Substitutions in a minibinder against dynein light chain

The binder covered a patch of dynein light chain from Pentapetalae made up of an exposed strand, the loop leading into it and a neighboring helix. This surface offered backbone hydrogen bonds and hydrophobic side chains bordered by charged ones. Structures and binding outcomes all came from computation, and none was measured.

Target sequence: MSENPNRSLIGVKPMPSTDDRKTTASPPSISSTSTNRKVIIKSADMKEEMQTEAVNIAISAFEELSVEKDAAEQIKKVFDKNHGPTWHCIVGKNFGSYVTHETNHFVYFYLDSKAVLLFKSG

Starting binder, 85 residues: SEEDEDEAGASQEAIAKRDKNGDLRANVYYSRPGAELEIKLLRKNGKLTRKVRNRPLSKGLISKRRVRRLARIAERLIDIVEADL

In silico complex, binder last:
Amino acid sequence: MSENPNRSLIGVKPMPSTDDRKTTASPPSISSTSTNRKVIIKSADMKEEMQTEAVNIAISAFEELSVEKDAAEQIKKVFDKNHGPTWHCIVGKNFGSYVTHETNHFVYFYLDSKAVLLFKSG
Amino acid sequence: SEEDEDEAGASQEAIAKRDKNGDLRANVYYSRPGAELEIKLLRKNGKLTRKVRNRPLSKGLISKRRVRRLARIAERLIDIVEADL
């Protein structure tokens, strides 16, 4: 939280009856540009443009969806649509994994602190 | 045929970010038994510079094809980080 927030302490004021919606994507218009975005591809068996497609789709999913399970579902569904079934996606910050994947259909990467595992099997 | 590029003990990592000055940086690290490769990209004021360090240890250099493919990943990651602004 020590980054330069564009807004000072707005959340301190009591909200009269503003709905506490699931949350994190509530102000989509501004939240992303004040921080350094870091991308790390940790492991891949995948064509270059597909790797970067996966990163872009994950960025969009995290901008729209705050729950990691929902983002994982969206990433998987988009890849199923674009490249055929069956893809599997795991999103989290600290997990172990061991998977069997189809050749050229595996990528594991981080967007900031979130890890994304995406692979085709089945 | 492309499987000739998979080697036991090989590792790869690609990192891209915007630095504190707003410039875009990407690093790719690749190693296999007998060789190491580092590719550094910097995009500053619209100009891209590239530094490649390809160090053979006990086997030959990492192939030009692999260097080119890894550099392409780094360039695409820079584009992604740039567009995210």

In the starting design, binder residues 13 to 17 ran alongside the target strand. The binder's second helix, from R69 to D84, lay across the target helix and reached the loop.

The first mutant, A16W, was predicted to destabilize the complex relative to the starting design. Binder A16 had made a backbone hydrogen bond with target V39, whereas the tryptophan version could not be placed reliably. An indole ring may be too large to fit where the strands pair. Alanine stayed.

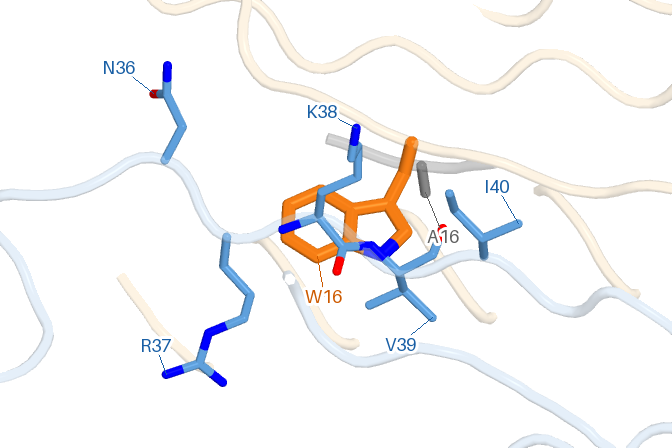
A16W laid onto the earlier pose, with the old side chain in gray, the new one in orange and target residues N36 to I40 in blue. Here and below, any dashes link polar atoms that lie close in one sampled model; the discussion ignores those that don't recur across predictions.

With L85Q, computed binding went up. Leucine at the binder's final loop position had no lasting contact with the target, and glutamine only grazed target S34. So faint a contact explains little, though a polar amide may suit an exposed chain end better than a hydrophobic group. This mutant became the best design so far.

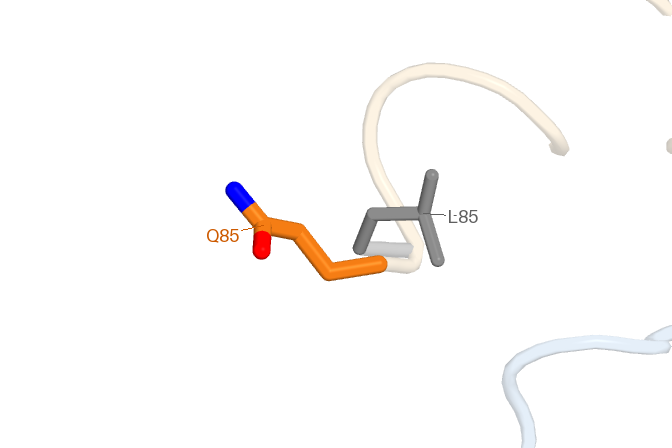
L85Q, with the old binder laid onto the new pose and no target residue near enough to draw.

I80Y was predicted to be severely damaging. From the binder's helix, I80 had rested against target T52, V55 and N56, but with tyrosine no dependable arrangement emerged. The space between the helices probably suits a compact aliphatic group better than a long ring with a polar tip. Isoleucine was retained.

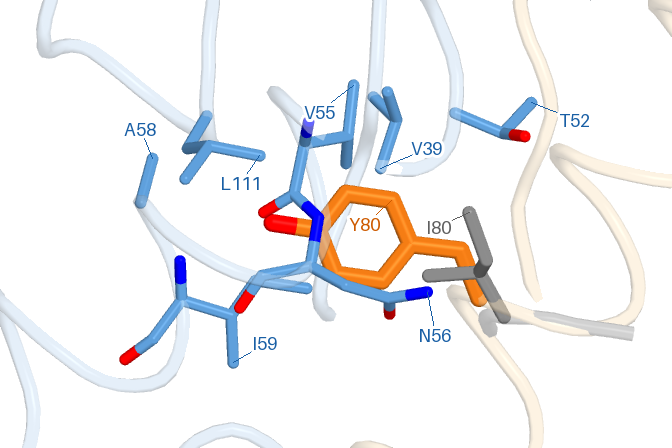
I80Y overlaid on the earlier pose, among target residues including T52, V55, N56 and I59.

I73M, in the same helix, raised computed binding sharply and was carried forward. Isoleucine had touched target E48, while methionine reached both E48 and Q51. The binder shifted: its Q12 gained a hydrogen bond to target Q51, its A14 settled against target I41 and its R66 formed a salt bridge with target E48, while its E13 left target I40. A flexible side chain without isoleucine's branch near the backbone may have let the helix seat better.

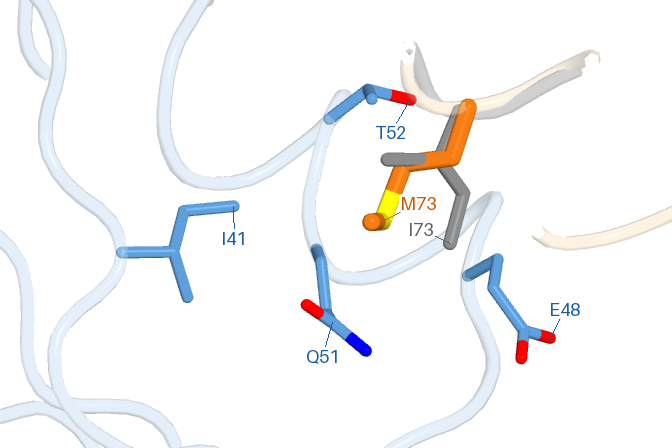
I73M near target I41, E48, Q51 and T52, with the old binder laid onto the new pose.

K17Y+D84S was predicted to be advantageous, and both substitutions joined the best design so far. Although the pose moved, binder strand position 17 still lay against target K38, and helix position 84 against target R37. Tyrosine removed a positive charge beside the target lysine and offered it an aromatic face, while serine kept a small polar group by the arginine. Neither was tried alone, so the gain belonged to the pair.

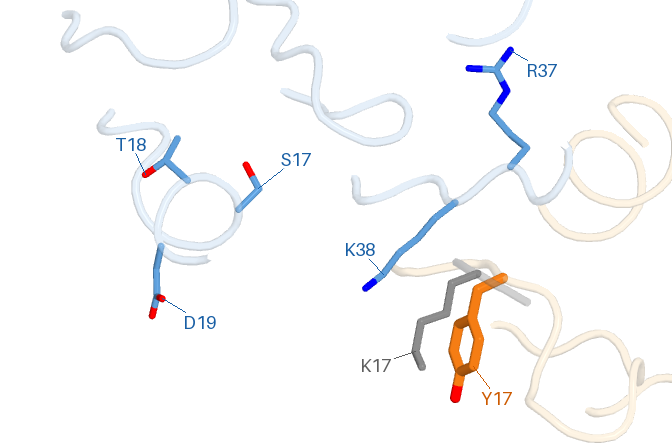
K17Y beside target R37 and K38, with target S17, T18 and D19 also drawn.

Q12T+A14W, both in the binder's strand, left computed binding about level and was not adopted. Threonine gave up the hydrogen bond to target Q51 and only brushed target I41 and K42. Tryptophan preserved both the backbone bond and the packing with I41. As the pose adjusted, binder I15, L70 and R76 lost contact with target K38, E48 and T52, respectively. The contacts did not explain why these losses cost so little.

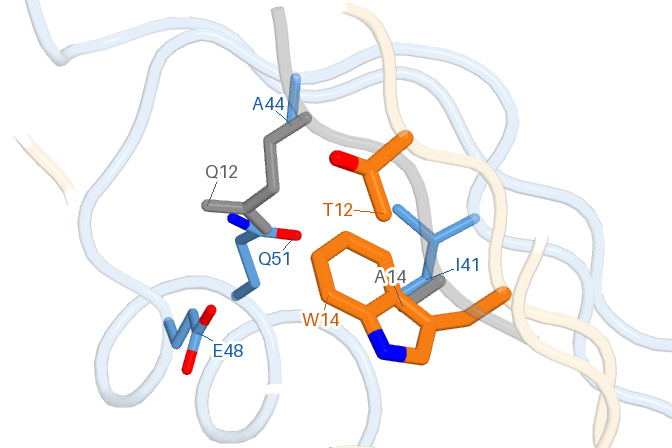
Q12T+A14W with target I41, A44, E48 and Q51.

Computed binding went down with A14I, so alanine remained. Isoleucine held the backbone bond to target I41 but no longer nestled against that residue. Binder Q12, L70 and L77 parted from Q51, E48 and T52 on the target helix, while binder E13 and L77 picked up I40 and V39 on the target strand. Since tryptophan had been accommodated alongside Q12T, shape seemed a likelier cause than size.

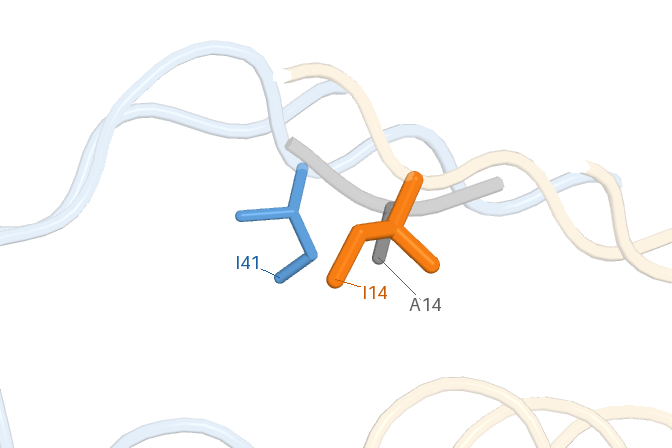
A14I next to target I41.

E13Y+R76L was predicted to destabilize the complex greatly and was set aside. Binder E13 had formed a salt bridge from the strand to target K42, and binder R76 had leaned on target T52 from the helix. The mutant had no trustworthy bound structure. Tyrosine cannot supply the negative charge for that bridge, but this result alone could not divide the blame.

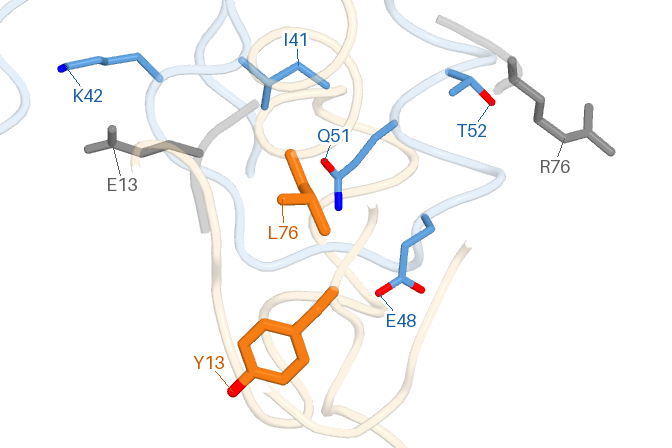
E13Y+R76L placed on the earlier pose, with target I41, K42, E48, Q51 and T52.

For I15W+A16Y, computed binding fell steeply. Binder I15 had lain against target K38 and I40, next to the backbone bond between binder A16 and target V39. With both aromatic residues present, the binder's placement became uncertain. Crowding at position 16 would agree with A16W, although I15W may also have contributed. Neither was kept.

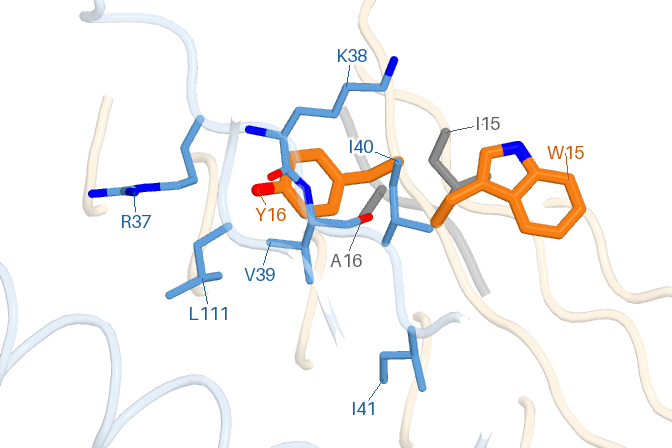
I15W+A16Y placed on the earlier pose, along target residues R37 to I41.

Q85R was predicted to be harmless but brought no gain, and glutamine stayed. At the binder's tail, glutamine had by now been skimming target T35 and N36, and arginine made similarly faint contact with target S34 and T35. This fitted a mostly exposed position where either polar side chain would serve.

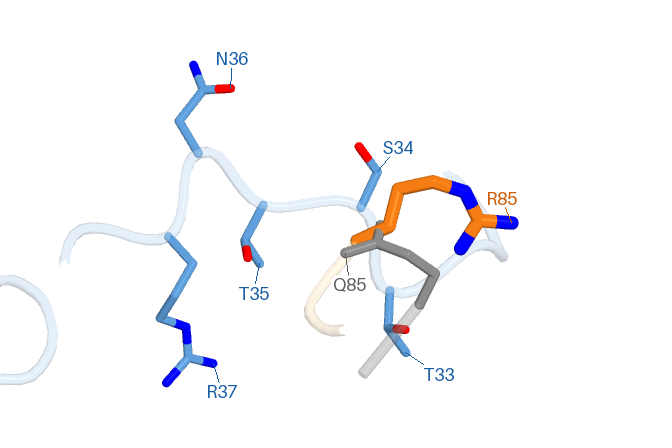
Q85R near target residues T33 to R37.

The prediction for E13D+A14L was strongly harmful, and the pair was dropped. In the binder's strand, the shorter aspartate still bridged to target K42 and also pressed against it. Leucine kept the backbone bond to target I41 but lost the packing. The pose moved, and the same contacts with the target helix disappeared as with A14I. Leucine may have fitted poorly, as isoleucine seemed to, or aspartate's shorter reach may have pulled the strand out of place.

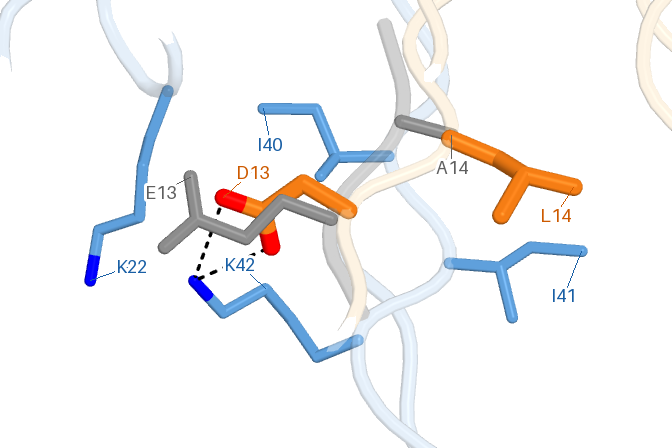
E13D+A14L by target I40, I41 and K42, with the old binder laid onto the new pose.

R76L alone lowered computed binding and was not retained. Both arginine and leucine lay against target T52, so the contacts did not account for the decline. A long, charged side chain may be better suited to this polar, partly acidic stretch of the target helix. The result suggested that R76L had contributed to the loss with E13Y+R76L.

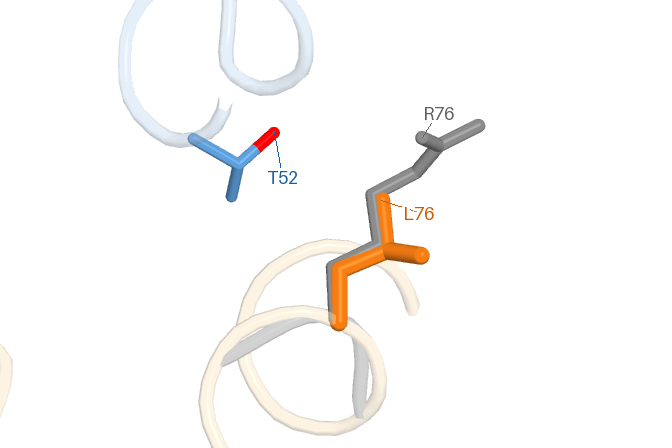
R76L and target T52, with the old binder laid onto the new pose.

I15H+M73Q was predicted to be damaging. Histidine in the binder's strand kept contact with target I40 but lost K38. Glutamine in the helix stayed against target E48 and hydrogen-bonded to target Q51, while binder Q12 lost its own bond to Q51 and binder L77 left target T52. Both substitutions made hydrophobic positions more polar, and either could have weakened the packing. The best design so far was unchanged.

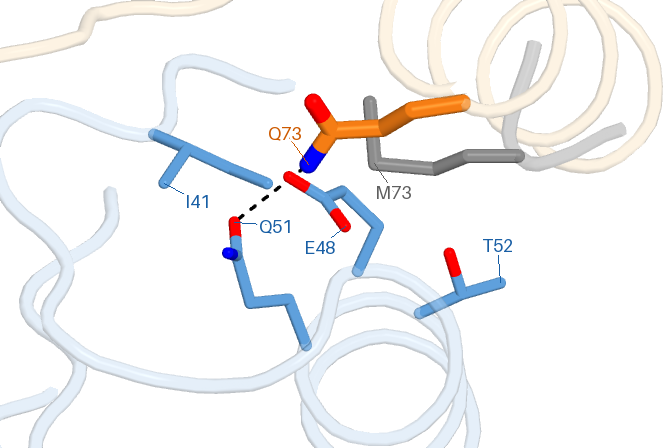
M73Q with target I41, E48, Q51 and T52.

R69N made essentially no difference to computed binding and was not taken up. Arginine in the binder's helix had lain along target E48 and formed a salt bridge with it, whereas asparagine scarcely reached it in a shifted pose. The bridge apparently added little, perhaps because water competes for exposed charges.

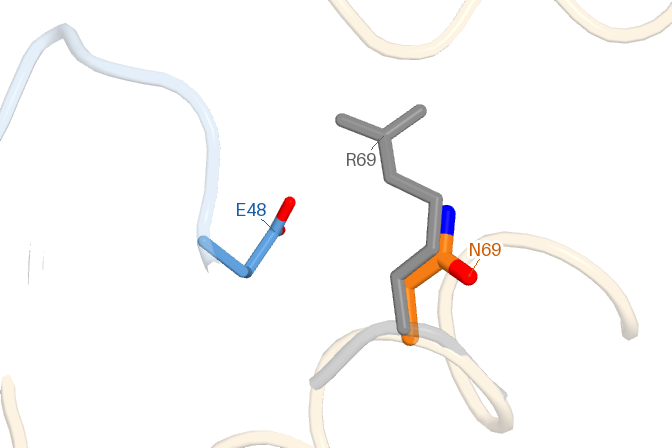
R69N opposite target E48.

R69P was predicted to be tolerated, without benefit, so arginine remained. Proline touched target E48 but could not form the salt bridge, again suggesting that the charge was dispensable. Proline usually disturbs a helix, and the contacts did not show why it was accepted here.

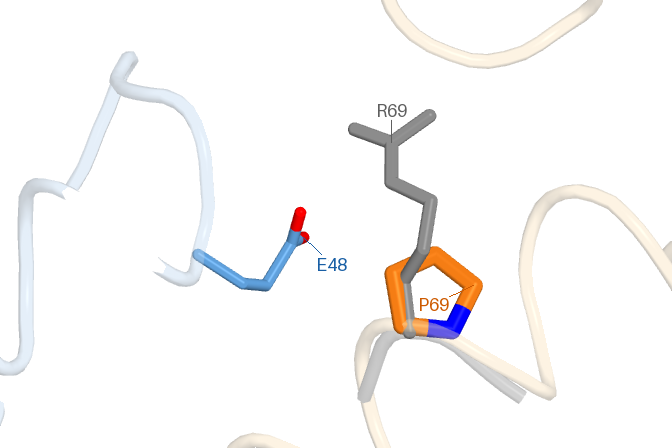
R69P beside target E48.

With M73L, computed binding held about steady, and methionine was kept. Leucine stayed against target E48 but missed Q51, and binder L77 lost target T52 as the pose moved. Reaching Q51 was therefore unlikely to be the whole reason for methionine's advantage over isoleucine. Leucine and methionine are both hydrophobic and unbranched at the beta carbon, which may have mattered more.

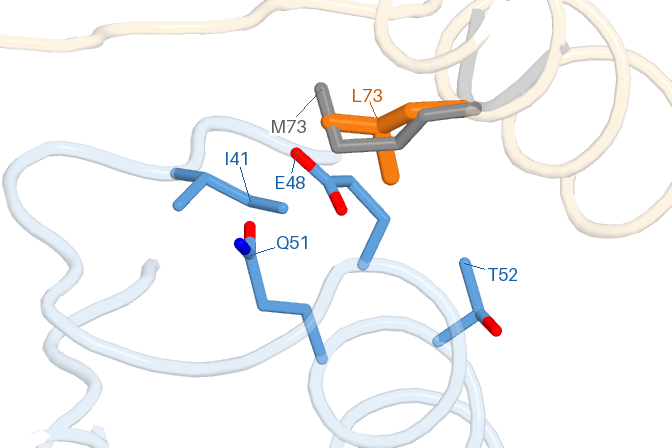
M73L near target I41, E48, Q51 and T52, with the old binder laid onto the new pose.

The best design overall carried K17Y+I73M+D84S+L85Q. Its interface was modelled with confidence, and its computed binding was far above that of the starting design.

Final sequence: SEEDEDEAGASQEAIAYRDKNGDLRANVYYSRPGAELEIKLLRKNGKLTRKVRNRPLSKGLISKRRVRRLARMAERLIDIVEASQ

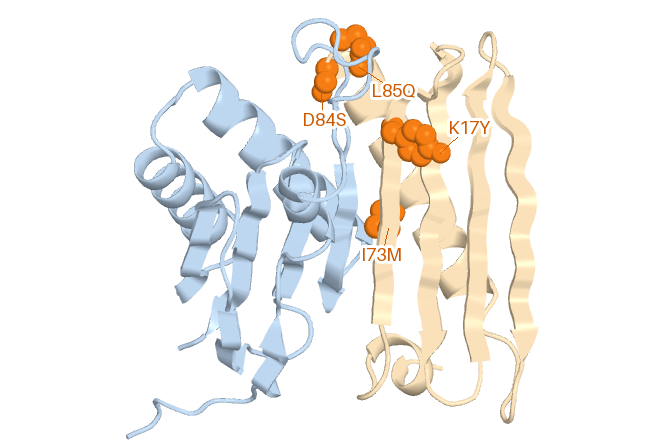
The whole final complex, with the target in pale blue, the binder in pale orange and the side chains that differ from the start as orange spheres.

Taken together, the predictions favored a binder strand paired with target I41 and V39 through positions 14 and 16. Alanine suited both, alongside glutamate at 13 facing target K42 and isoleucine at 15 against target K38 and I40. In the binder's helix, they favored methionine or leucine at 73, arginine at 76 and a compact hydrophobic residue at 80. Tyrosine at 17 and serine at 84 helped as a pair, a polar residue suited 85, and position 69 did not need its salt bridge. The predictions argued against large aromatics at 16 or 80, isoleucine at 14 or 73 and leucine at 76, as well as the combinations E13D+A14L and I15H+M73Q.